# Fitting a nanobody to ComK

The target is the Staphylococcus competence protein ComK, possibly a single domain of it: MKVFLESRHLSLTLQTKQAKHLLKIRKLVPIFINSDITLFPIKPQRSPIQYYINAIPITGLKSKGTQTIIYFENATYITVNAPYLFIHKKWQESLTLSHHST

The starting nanobody, numbered sequentially: QVKLQESGGGLVQPGESLTLSCAVSVRLSGLNDLGWYRQAPGKQREMVASIDNGGSTTYLDSVKGRFTVSRDNTKNTVKLQMNSLKPEDTAIYYCNALQKGEYYMAFYWGQGTQVTVSS

Predicted structure:
């Protein structure tokens, strides 16, 4: 993540601090990049996987037991091992951050 | 899901060589970047070496010329050849894979293997 942001002339520390202040959250903080890209982190339990998901192209969410299906504008989807309400919350936080930052 | 398993860590003397290996549960062509990170006690995890699908490599400055990352698409393995080891190279070494989708990134981590270079 740090290298990705530096290639776009962004500071991970600055972006995280601004989002924490705006959203009043301490963990799993969304990262604003530009009007097309706001990433939110997910770390599914019992998994060595770390996701960063662009909230902007999300068109919908669907609950699948303990999992959530995330649909994108290009008719693709991913399934993550995280509860629907958690993903919905992160999606809305990311849209709030994006709206404030543009 | 992508699973990564490191092997080849151990205790060595300064100036010796060590080869780390990472078994990947999927075809390497399905991943954008593969590589190695390390974390010494009390320090942040740092990128050591990375290799992409085209074979382009990137190295931490302090390991350039001593370390070589390679991939074997047939065996689904990533290797780190570590030559001229120094006490400063002592760390837990993690295999890492990056998968880029159109609208997401996924970072996959191994459990790590200890490398100890005696002083």
């Amino acid at each position: 993540m740090k290298v990705f942001l530096e290639s776009r002339h962004l500071s991970l520390t600055l972006q995280t601090k601004q989002a924490k202040h705006l959203l009043k959250i301490r963990k799993l903080v969304p990262i604003f990049i530009n009007s097309d890209i706001t990433l939110f982190p997910i770390k599914p339990q019992r998994s060595p996987i770390q996701y960063y998901i662009n909230a902007i192209p999300i068109t919908g969410l669907k609950s699948k037991g303990t999992q959530t299906i995330i649909y994108f504008e290009n008719a693709t989807y991913i399934t993550v091992n995280a509860p629907y309400l958690f993903i919905h919350k992160k999606w809305q936080e990311s849209l709030t951050l994006s709206h404030h930052s543009t | 899901q992508v699973k990564l398993q490191e092997s080849g860590g151990g205790l060595v003397q300064p100036g010796e060589s060590l080869t780390l290996s990472c078994a990947v549960s999927v075809r390497l062509s399905g991943l954008n970047d593969l590589g190695w990170y390390r974390q010494a006690p009390g320090k942040q995890r740092e990128m050591v070496a990375s290799i992409d699908n085209g074979g382009s490599t990137t190295y931490l400055d302090s390991v350039k010329g001593r370390f070589t990352v390679s991939r074997d698409n047939t065996k689904n393995t990533v290797k780190l050849q570590m030559n001229s080891l120094k006490p400063e190279d002592t760390a837990i070494y993690y295999c890492n894979a990056l998968q880029k989708g159109e609208y997401y990134m996924a970072f996959y981590w191994g459990q790590g293997t200890q490398v100890t270079v005696s002083s």

Nothing here is measured; every structure and outcome is a computed prediction.

## CDR3 along ComK's strand

Our first design carries Met105→Leu, Ala106→Gly and Phe107→Trp, all in the nanobody's CDR3 loop. In the starting design, our reference, Met105 rests on ComK's Phe4, while Ala106 and Phe107 meet its strand residues Tyr51 and Tyr52, respectively. Is predicted binding stronger or weaker?

Weaker, so the reference stays. Leu105 adds ComK's Tyr52, but Trp107 leaves that ring and Gly106 only grazes the strand. The nanobody shifts, and its framework Trp109 loses a backbone hydrogen bond to ComK's Pro48. Poorer packing along the strand may be responsible.

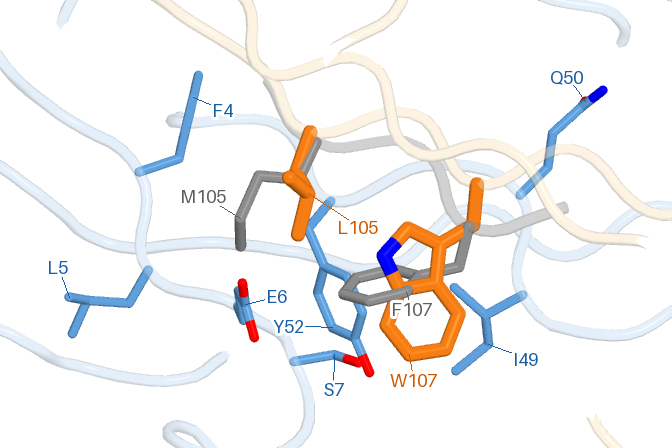
Met105→Leu and Phe107→Trp near ComK's Phe4, Gln50 and Tyr52, with old side chains gray, new ones orange and target residues blue. In every panel, a dashed line is a polar contact in that particular model; only those that persist from model to model count as bonds in the text.

## The patch around ComK's Phe72

The nanobody's Tyr103 lies against ComK's Pro57, Phe72, Glu73 and Asn74, and shares a backbone hydrogen bond with ComK's Asn54. If we introduce Tyr103→Leu, should we expect improvement?

No, expect a decline. Leucine keeps the backbone bond and ComK's Pro57 and Phe72, but misses Glu73 and Asn74. It is probably too short to cover the patch, and new contacts elsewhere do not compensate.

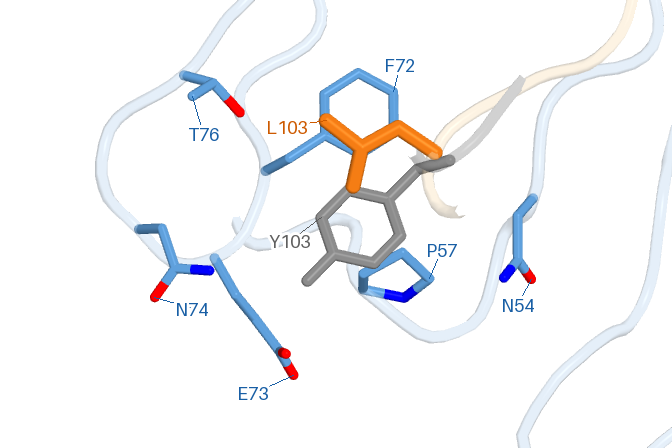
Tyr103→Leu beside ComK's Pro57, Phe72 and Asn74.

Now take Tyr103→Phe at that patch, with Tyr108→Arg where the nanobody leans on ComK's Ile49. Is this an improvement over the reference?

No, it is predicted to be on par, and neither mutation is kept. Phe103 preserves all the tyrosine's contacts, and Arg108 still reaches ComK's Ile49. The hydroxyl at 103 appears dispensable.

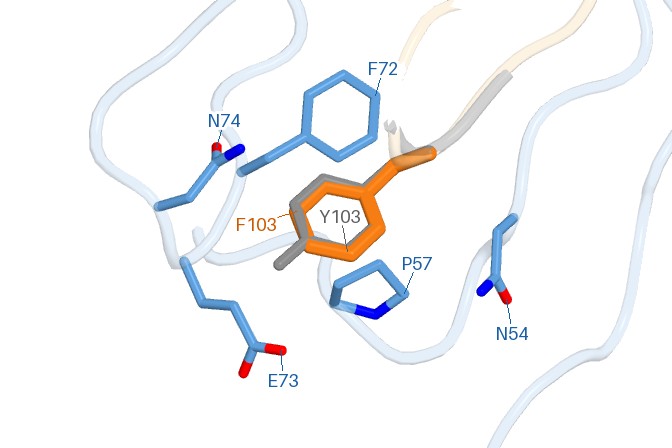
Tyr103→Phe beside ComK's Pro57, Phe72, Glu73 and Asn74.

Next, Tyr103→Thr replaces the same ring, while Tyr104→Val replaces one lying on ComK's Ile53 and Ile78. Which word fits the modelled binding, stronger or weaker?

Weaker. Among their ComK packing partners, Thr103 retains only Phe72 and Val104 only Ile78. These short, branched side chains likely leave hydrophobic surface uncovered.

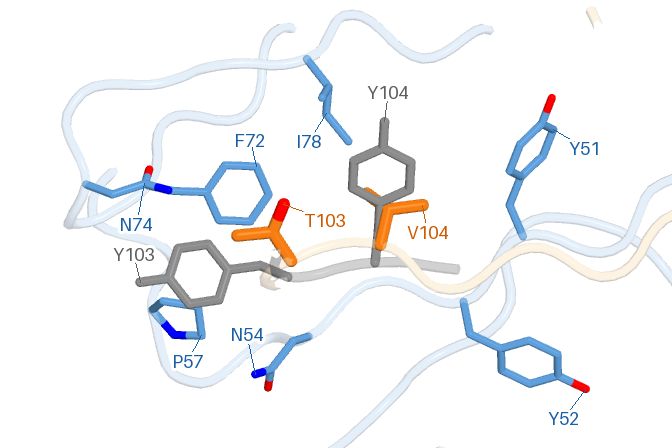
Tyr103→Thr and Tyr104→Val near ComK's Pro57, Phe72 and Ile78.

Suppose we combine Tyr103→Val, Ala106→Gln and Phe107→Tyr, changing the residues on ComK's Phe72 patch, Tyr51 and Tyr52. Should the binder improve?

No, expect a steep decline. The nanobody cannot be placed reliably, so we have no contacts to interpret. Valine's short reach at 103 is one possible cause.

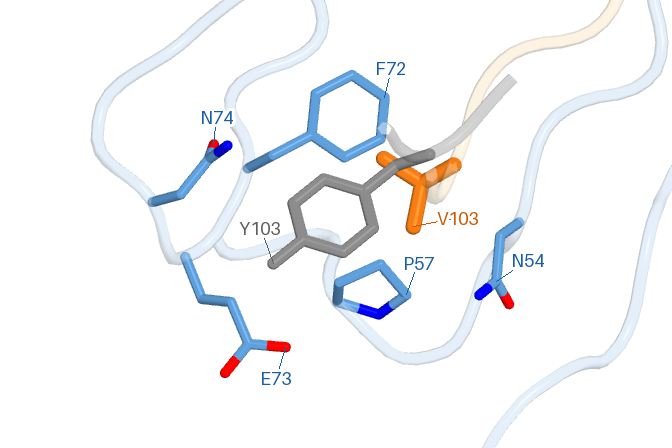
Tyr103→Val, overlaid on the reference pose, near ComK's Pro57, Phe72 and Asn74.

Tyr103→Met alone puts a flexible chain where the ring covers ComK's Phe72 patch. Does this design beat the reference?

No, it is predicted to be about equal and is set aside. Met103 touches ComK's Pro57, Phe72 and Asn74. Unlike leucine, it stretches to the asparagine, which suggests that length can partly stand in for a ring.

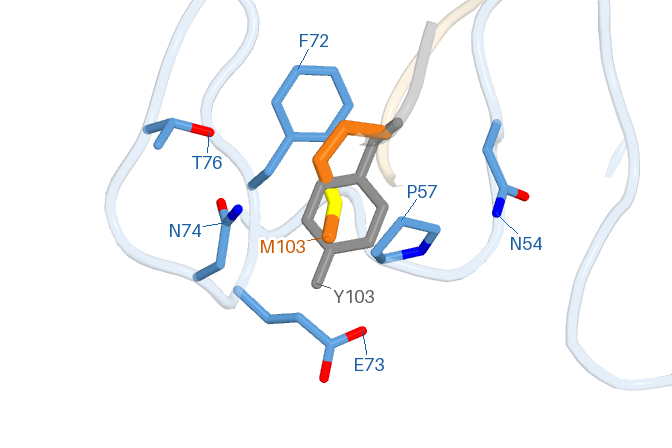
Tyr103→Met beside ComK's Pro57, Phe72 and Asn74.

Consider Tyr103→Asp, Tyr104→Leu and Tyr108→Gly. These tyrosines cover ComK's Phe72 patch, its Ile53 and Ile78, and its Ile49, respectively. Do you predict stronger or weaker binding?

Far weaker, with no dependable arrangement of the complex. Removing these rings together probably sacrifices too much packing, and a short, charged aspartate is costly to bury.

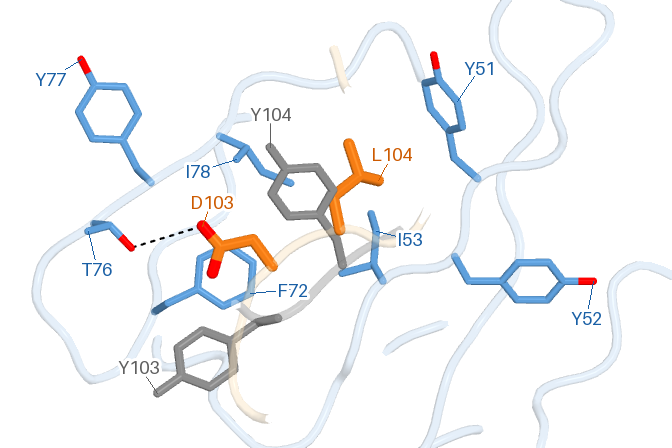
Tyr103→Asp and Tyr104→Leu near ComK's Ile53, Phe72 and Ile78.

What if we introduce Tyr103→Leu, Tyr104→Trp and Ala106→Ser, at the positions touching ComK's Phe72 patch, its Ile53 and Ile78, and its Tyr51? Should we expect a gain?

No, expect a large loss. No trustworthy pose emerges to explain it. Leucine at 103 is unfavorable alone, but we cannot separate the other mutations' shares.

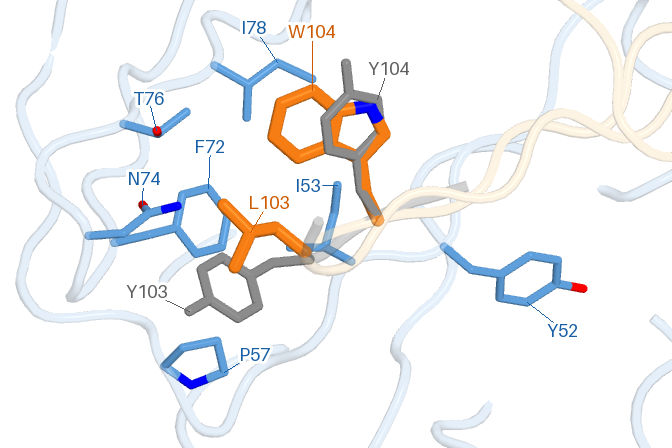
Tyr103→Leu and Tyr104→Trp near ComK's Ile53, Phe72 and Ile78.

Now pair Tyr103→Leu, at the Phe72 patch, with Tyr104→Phe, which takes the hydroxyl off the ring on ComK's Ile53 and Ile78. Is this better than the reference?

No, it is a long step backward in the prediction. Leu103 again misses ComK's Glu73 and Asn74, while Phe104 trades ComK's Ile78 for Tyr51. Since leucine alone costs less, the change at 104 seems to add harm, perhaps through that lost isoleucine contact.

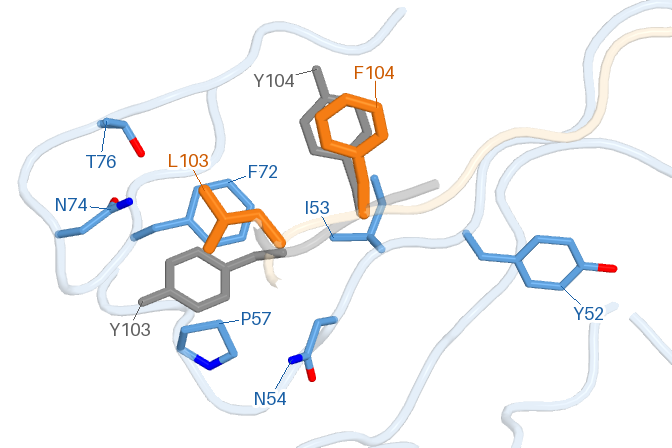
Tyr103→Leu and Tyr104→Phe near ComK's Ile53, Pro57 and Phe72.

The nanobody's Glu102 only brushes ComK's Asn74, at the edge of the patch under Tyr103. With Glu102→Ile and Tyr103→Gln, is computed binding stronger or weaker?

Weaker. Ile102 finds no lasting partner, and Gln103 keeps the backbone bond but packs against ComK's Phe72 alone. Reduced coverage of the patch is a plausible cause.

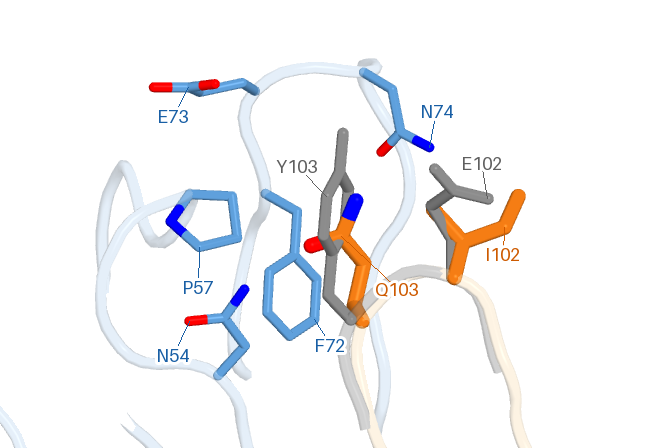
Glu102→Ile and Tyr103→Gln near ComK's Phe72 and Asn74.

## The middle of CDR3

Take Glu102→Asp, Tyr104→Pro and Phe107→Tyr. The first position skims ComK's Asn74, the second covers its Ile53 and Ile78, and the third meets its Tyr52. Should these mutations help?

No, expect a sharp decline, with no convincing placement on the target. Proline restricts the backbone and might distort the stretch that pairs with ComK's strand, though we have no contacts to confirm that.

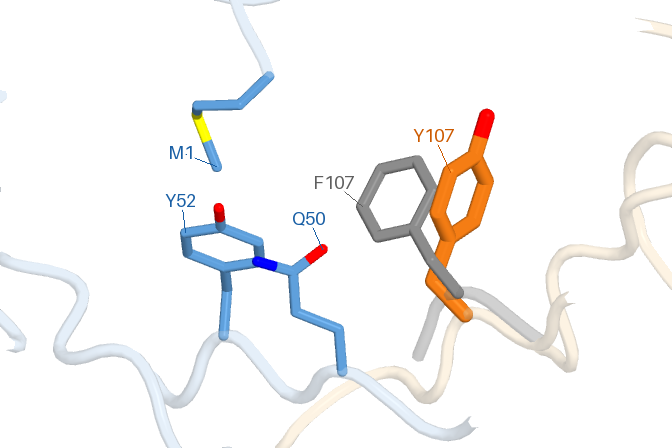
Phe107→Tyr, overlaid on the reference pose, near ComK's Met1, Gln50 and Tyr52.

Next come Tyr103→Glu, Tyr104→Trp and Met105→Leu, replacing the side chains on ComK's Phe72 patch, its Ile53 and Ile78, and its Phe4. Is this an improvement over the reference?

Yes, a predicted improvement, and it becomes the new reference. In a shifted pose, Trp104 spans ComK's Ile53, Ile78 and now Phe72. Glu103 gives up ComK's Glu73 and Asn74 but adds a hydrogen bond to Asn54. Leu105 leaves ComK's Phe4 while keeping its backbone bond to Tyr52. The broad indole and the added bond may outweigh the losses, but no mutation earns the credit alone. Recall that Trp104 fares badly alongside Leu103 and Ser106.

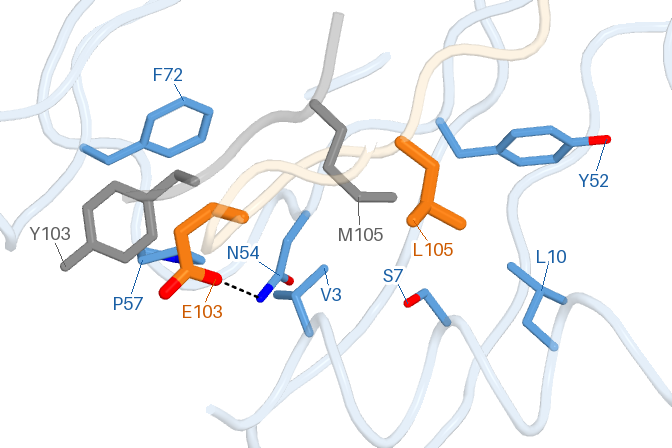
Tyr103→Glu and Met105→Leu near ComK's Tyr52, Asn54, Pro57 and Phe72.

In this reference, Ala106 touches ComK's Tyr51, and Phe107 its Leu14 and Tyr52. Add Ala106→Val and Phe107→Tyr: is predicted binding stronger or weaker?

Stronger, and both carry forward. The pose moves again, with Val106 still on ComK's Tyr51 and Tyr107 against its Ser7 and Tyr52. Valine suits an extended backbone and offers more nonpolar surface, while tyrosine's hydroxyl may suit the polar surroundings of the serine. Either could contribute.

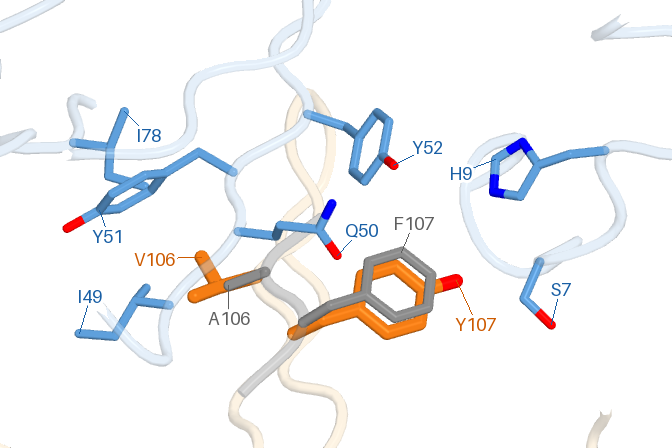
Ala106→Val and Phe107→Tyr near ComK's Ser7, Tyr51 and Tyr52.

## Across ComK's loops, strand and N-terminus

The nanobody's Glu103 now lies on ComK's Pro57 and Phe72 and has that extra hydrogen bond to Asn54. If we introduce Glu103→Phe, should we expect improvement?

Yes, improvement is expected, and this becomes the reference. Phe103 forfeits the extra bond, keeps the backbone one and recovers ComK's Glu73 and Asn74. As the nanobody resettles, its Tyr107 gains a hydrogen bond to the backbone of ComK's Met1. This isolated mutation suggests that covering the patch with a ring is worth more than glutamate's polar contact.

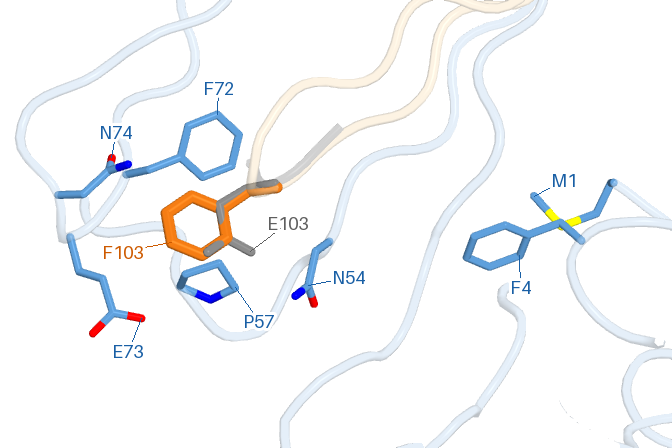
Glu103→Phe beside ComK's Asn54, Pro57, Phe72, Glu73 and Asn74.

Now try Phe103→Trp on that patch, Trp104→Met over ComK's Ile53, Phe72 and Ile78, and Val106→Tyr against its Tyr51. Does this design improve on the reference?

No, it is predicted to be much worse. Trp103 hydrogen-bonds to ComK's Asn74 but loses Glu73, Met104 swaps ComK's Phe72 for Tyr51, and Tyr106 keeps valine's partner. Losing the indole at 104 may matter, though the contacts hardly explain so large a drop.

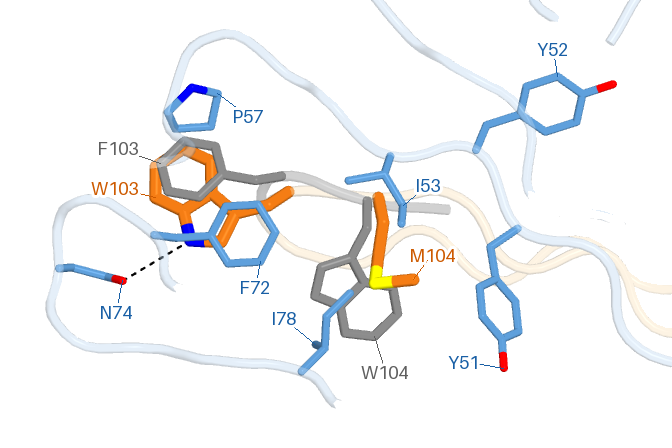
Phe103→Trp and Trp104→Met near ComK's Ile53, Phe72, Asn74 and Ile78.

Val106 sits on ComK's Tyr51, while Tyr107 links ComK's Tyr52 and Met1. With Val106→Leu and Tyr107→Ile, would you call the modelled binding stronger or weaker?

Much weaker. Both target tyrosines stay in contact, but Ile107 has no hydroxyl to offer ComK's Met1, and the nanobody's Leu105 loses the contact with ComK's Phe4 that it has in the reference. A looser hold on the target's N-terminus may contribute.

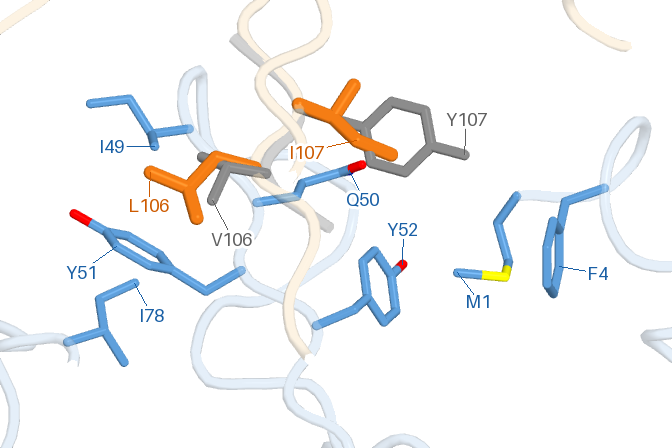
Val106→Leu and Tyr107→Ile near ComK's Met1, Phe4, Tyr51 and Tyr52.

In the reference, Glu102 hydrogen-bonds to ComK's Asn74, Phe103 covers the Phe72 patch and Val106 meets ComK's Tyr51. Should Glu102→Arg, Phe103→Thr and Val106→Trp improve the binder?

No, expect a severe decline. The pose is too uncertain to read, leaving the reversed charge, the missing ring and the bulk at 106 all as candidates.

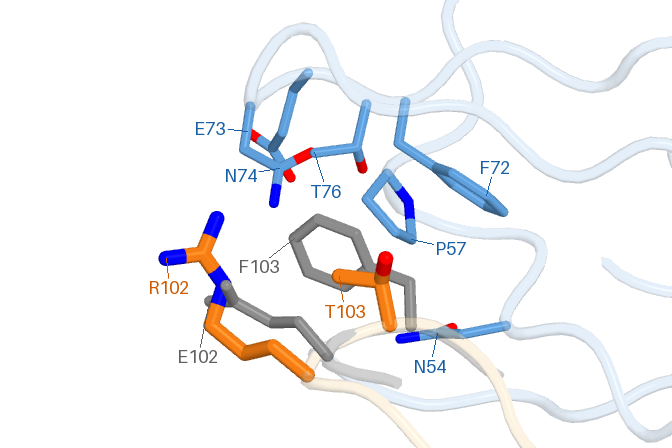
Glu102→Arg and Phe103→Thr, overlaid on the reference pose, near ComK's Phe72, Glu73 and Asn74.

Consider Phe103→Glu, Tyr107→Trp and Tyr108→Arg, replacing the rings on ComK's Phe72 patch, its Met1 and Tyr52, and its Ile49. Is this an advance on the reference?

No, the prediction is a large step backward. Glu103 again exchanges ComK's Glu73 and Asn74 for a bond to Asn54. Trp107 lies against ComK's Met1, Phe4 and Tyr52 without the hydrogen bond to Met1, and Arg108 scarcely reaches ComK's Pro48 and Ile49. Glutamate already trails phenylalanine at 103, and the other losses may compound that.

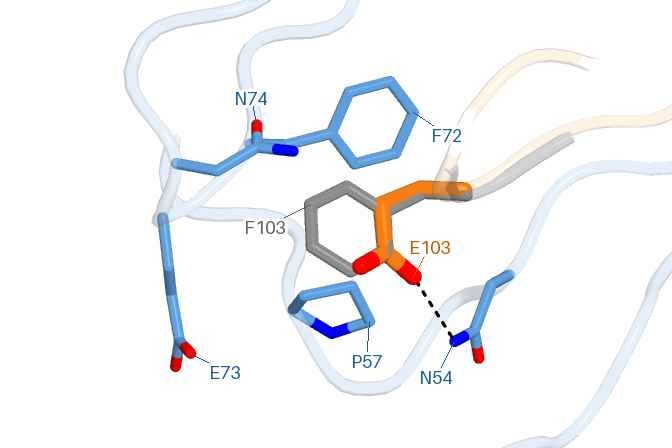
Phe103→Glu beside ComK's Asn54, Pro57 and Phe72.

Phe103→Val and Tyr108→Val change the residues covering ComK's Phe72 patch and Ile49. Is expected binding stronger or weaker?

Far weaker, and the nanobody has no reliable position on ComK. We can only infer that hydrophobic character without sufficient reach falls short at one or both sites.

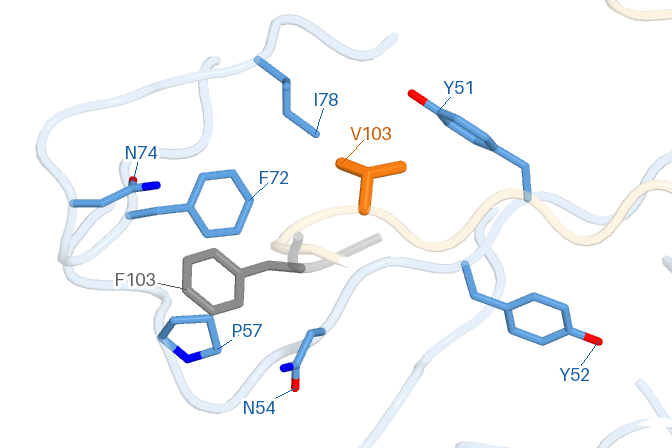
Phe103→Val near ComK's Pro57, Phe72 and Asn74.

## The whole interface

The best design overall comes from the Glu103→Phe step. It carries Tyr103→Phe, Tyr104→Trp, Met105→Leu, Ala106→Val and Phe107→Tyr relative to the start, and is predicted to be far better, with a confidently modelled interface.

Its sequence is: QVKLQESGGGLVQPGESLTLSCAVSVRLSGLNDLGWYRQAPGKQREMVASIDNGGSTTYLDSVKGRFTVSRDNTKNTVKLQMNSLKPEDTAIYYCNALQKGEFWLVYYWGQGTQVTVSS

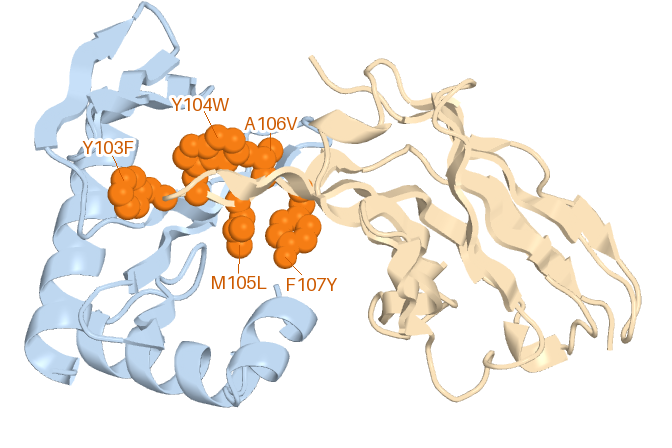
The final complex, with ComK pale blue, the nanobody pale orange and side chains that differ from the start as orange spheres.

So what does ComK want from a binder? The predictions favor an extended CDR3, with backbone hydrogen bonds from nanobody positions 103, 105 and 107 to ComK's Asn54, Tyr52 and Gln50, continued by framework Trp109 to ComK's Pro48.

Along that backbone, they favor phenylalanine at 103 to cover ComK's Pro57, Phe72, Glu73 and Asn74, with tyrosine and methionine comparable in the starting design. They also favor tryptophan at 104 across ComK's Ile53, Phe72 and Ile78, leucine at 105 by its Phe4, valine at 106 on its Tyr51, and tyrosine at 107 bridging its Tyr52 and Met1, though these are supported only in combination. The nanobody's Glu102 and Tyr108 remain as partners for ComK's Asn74 and Ile49.

The predictions argue against leucine or shorter side chains at 103. They also disfavor combinations that shrink the side chain at 104, put proline or glycine into the paired stretch, or strip away several aromatic rings at once.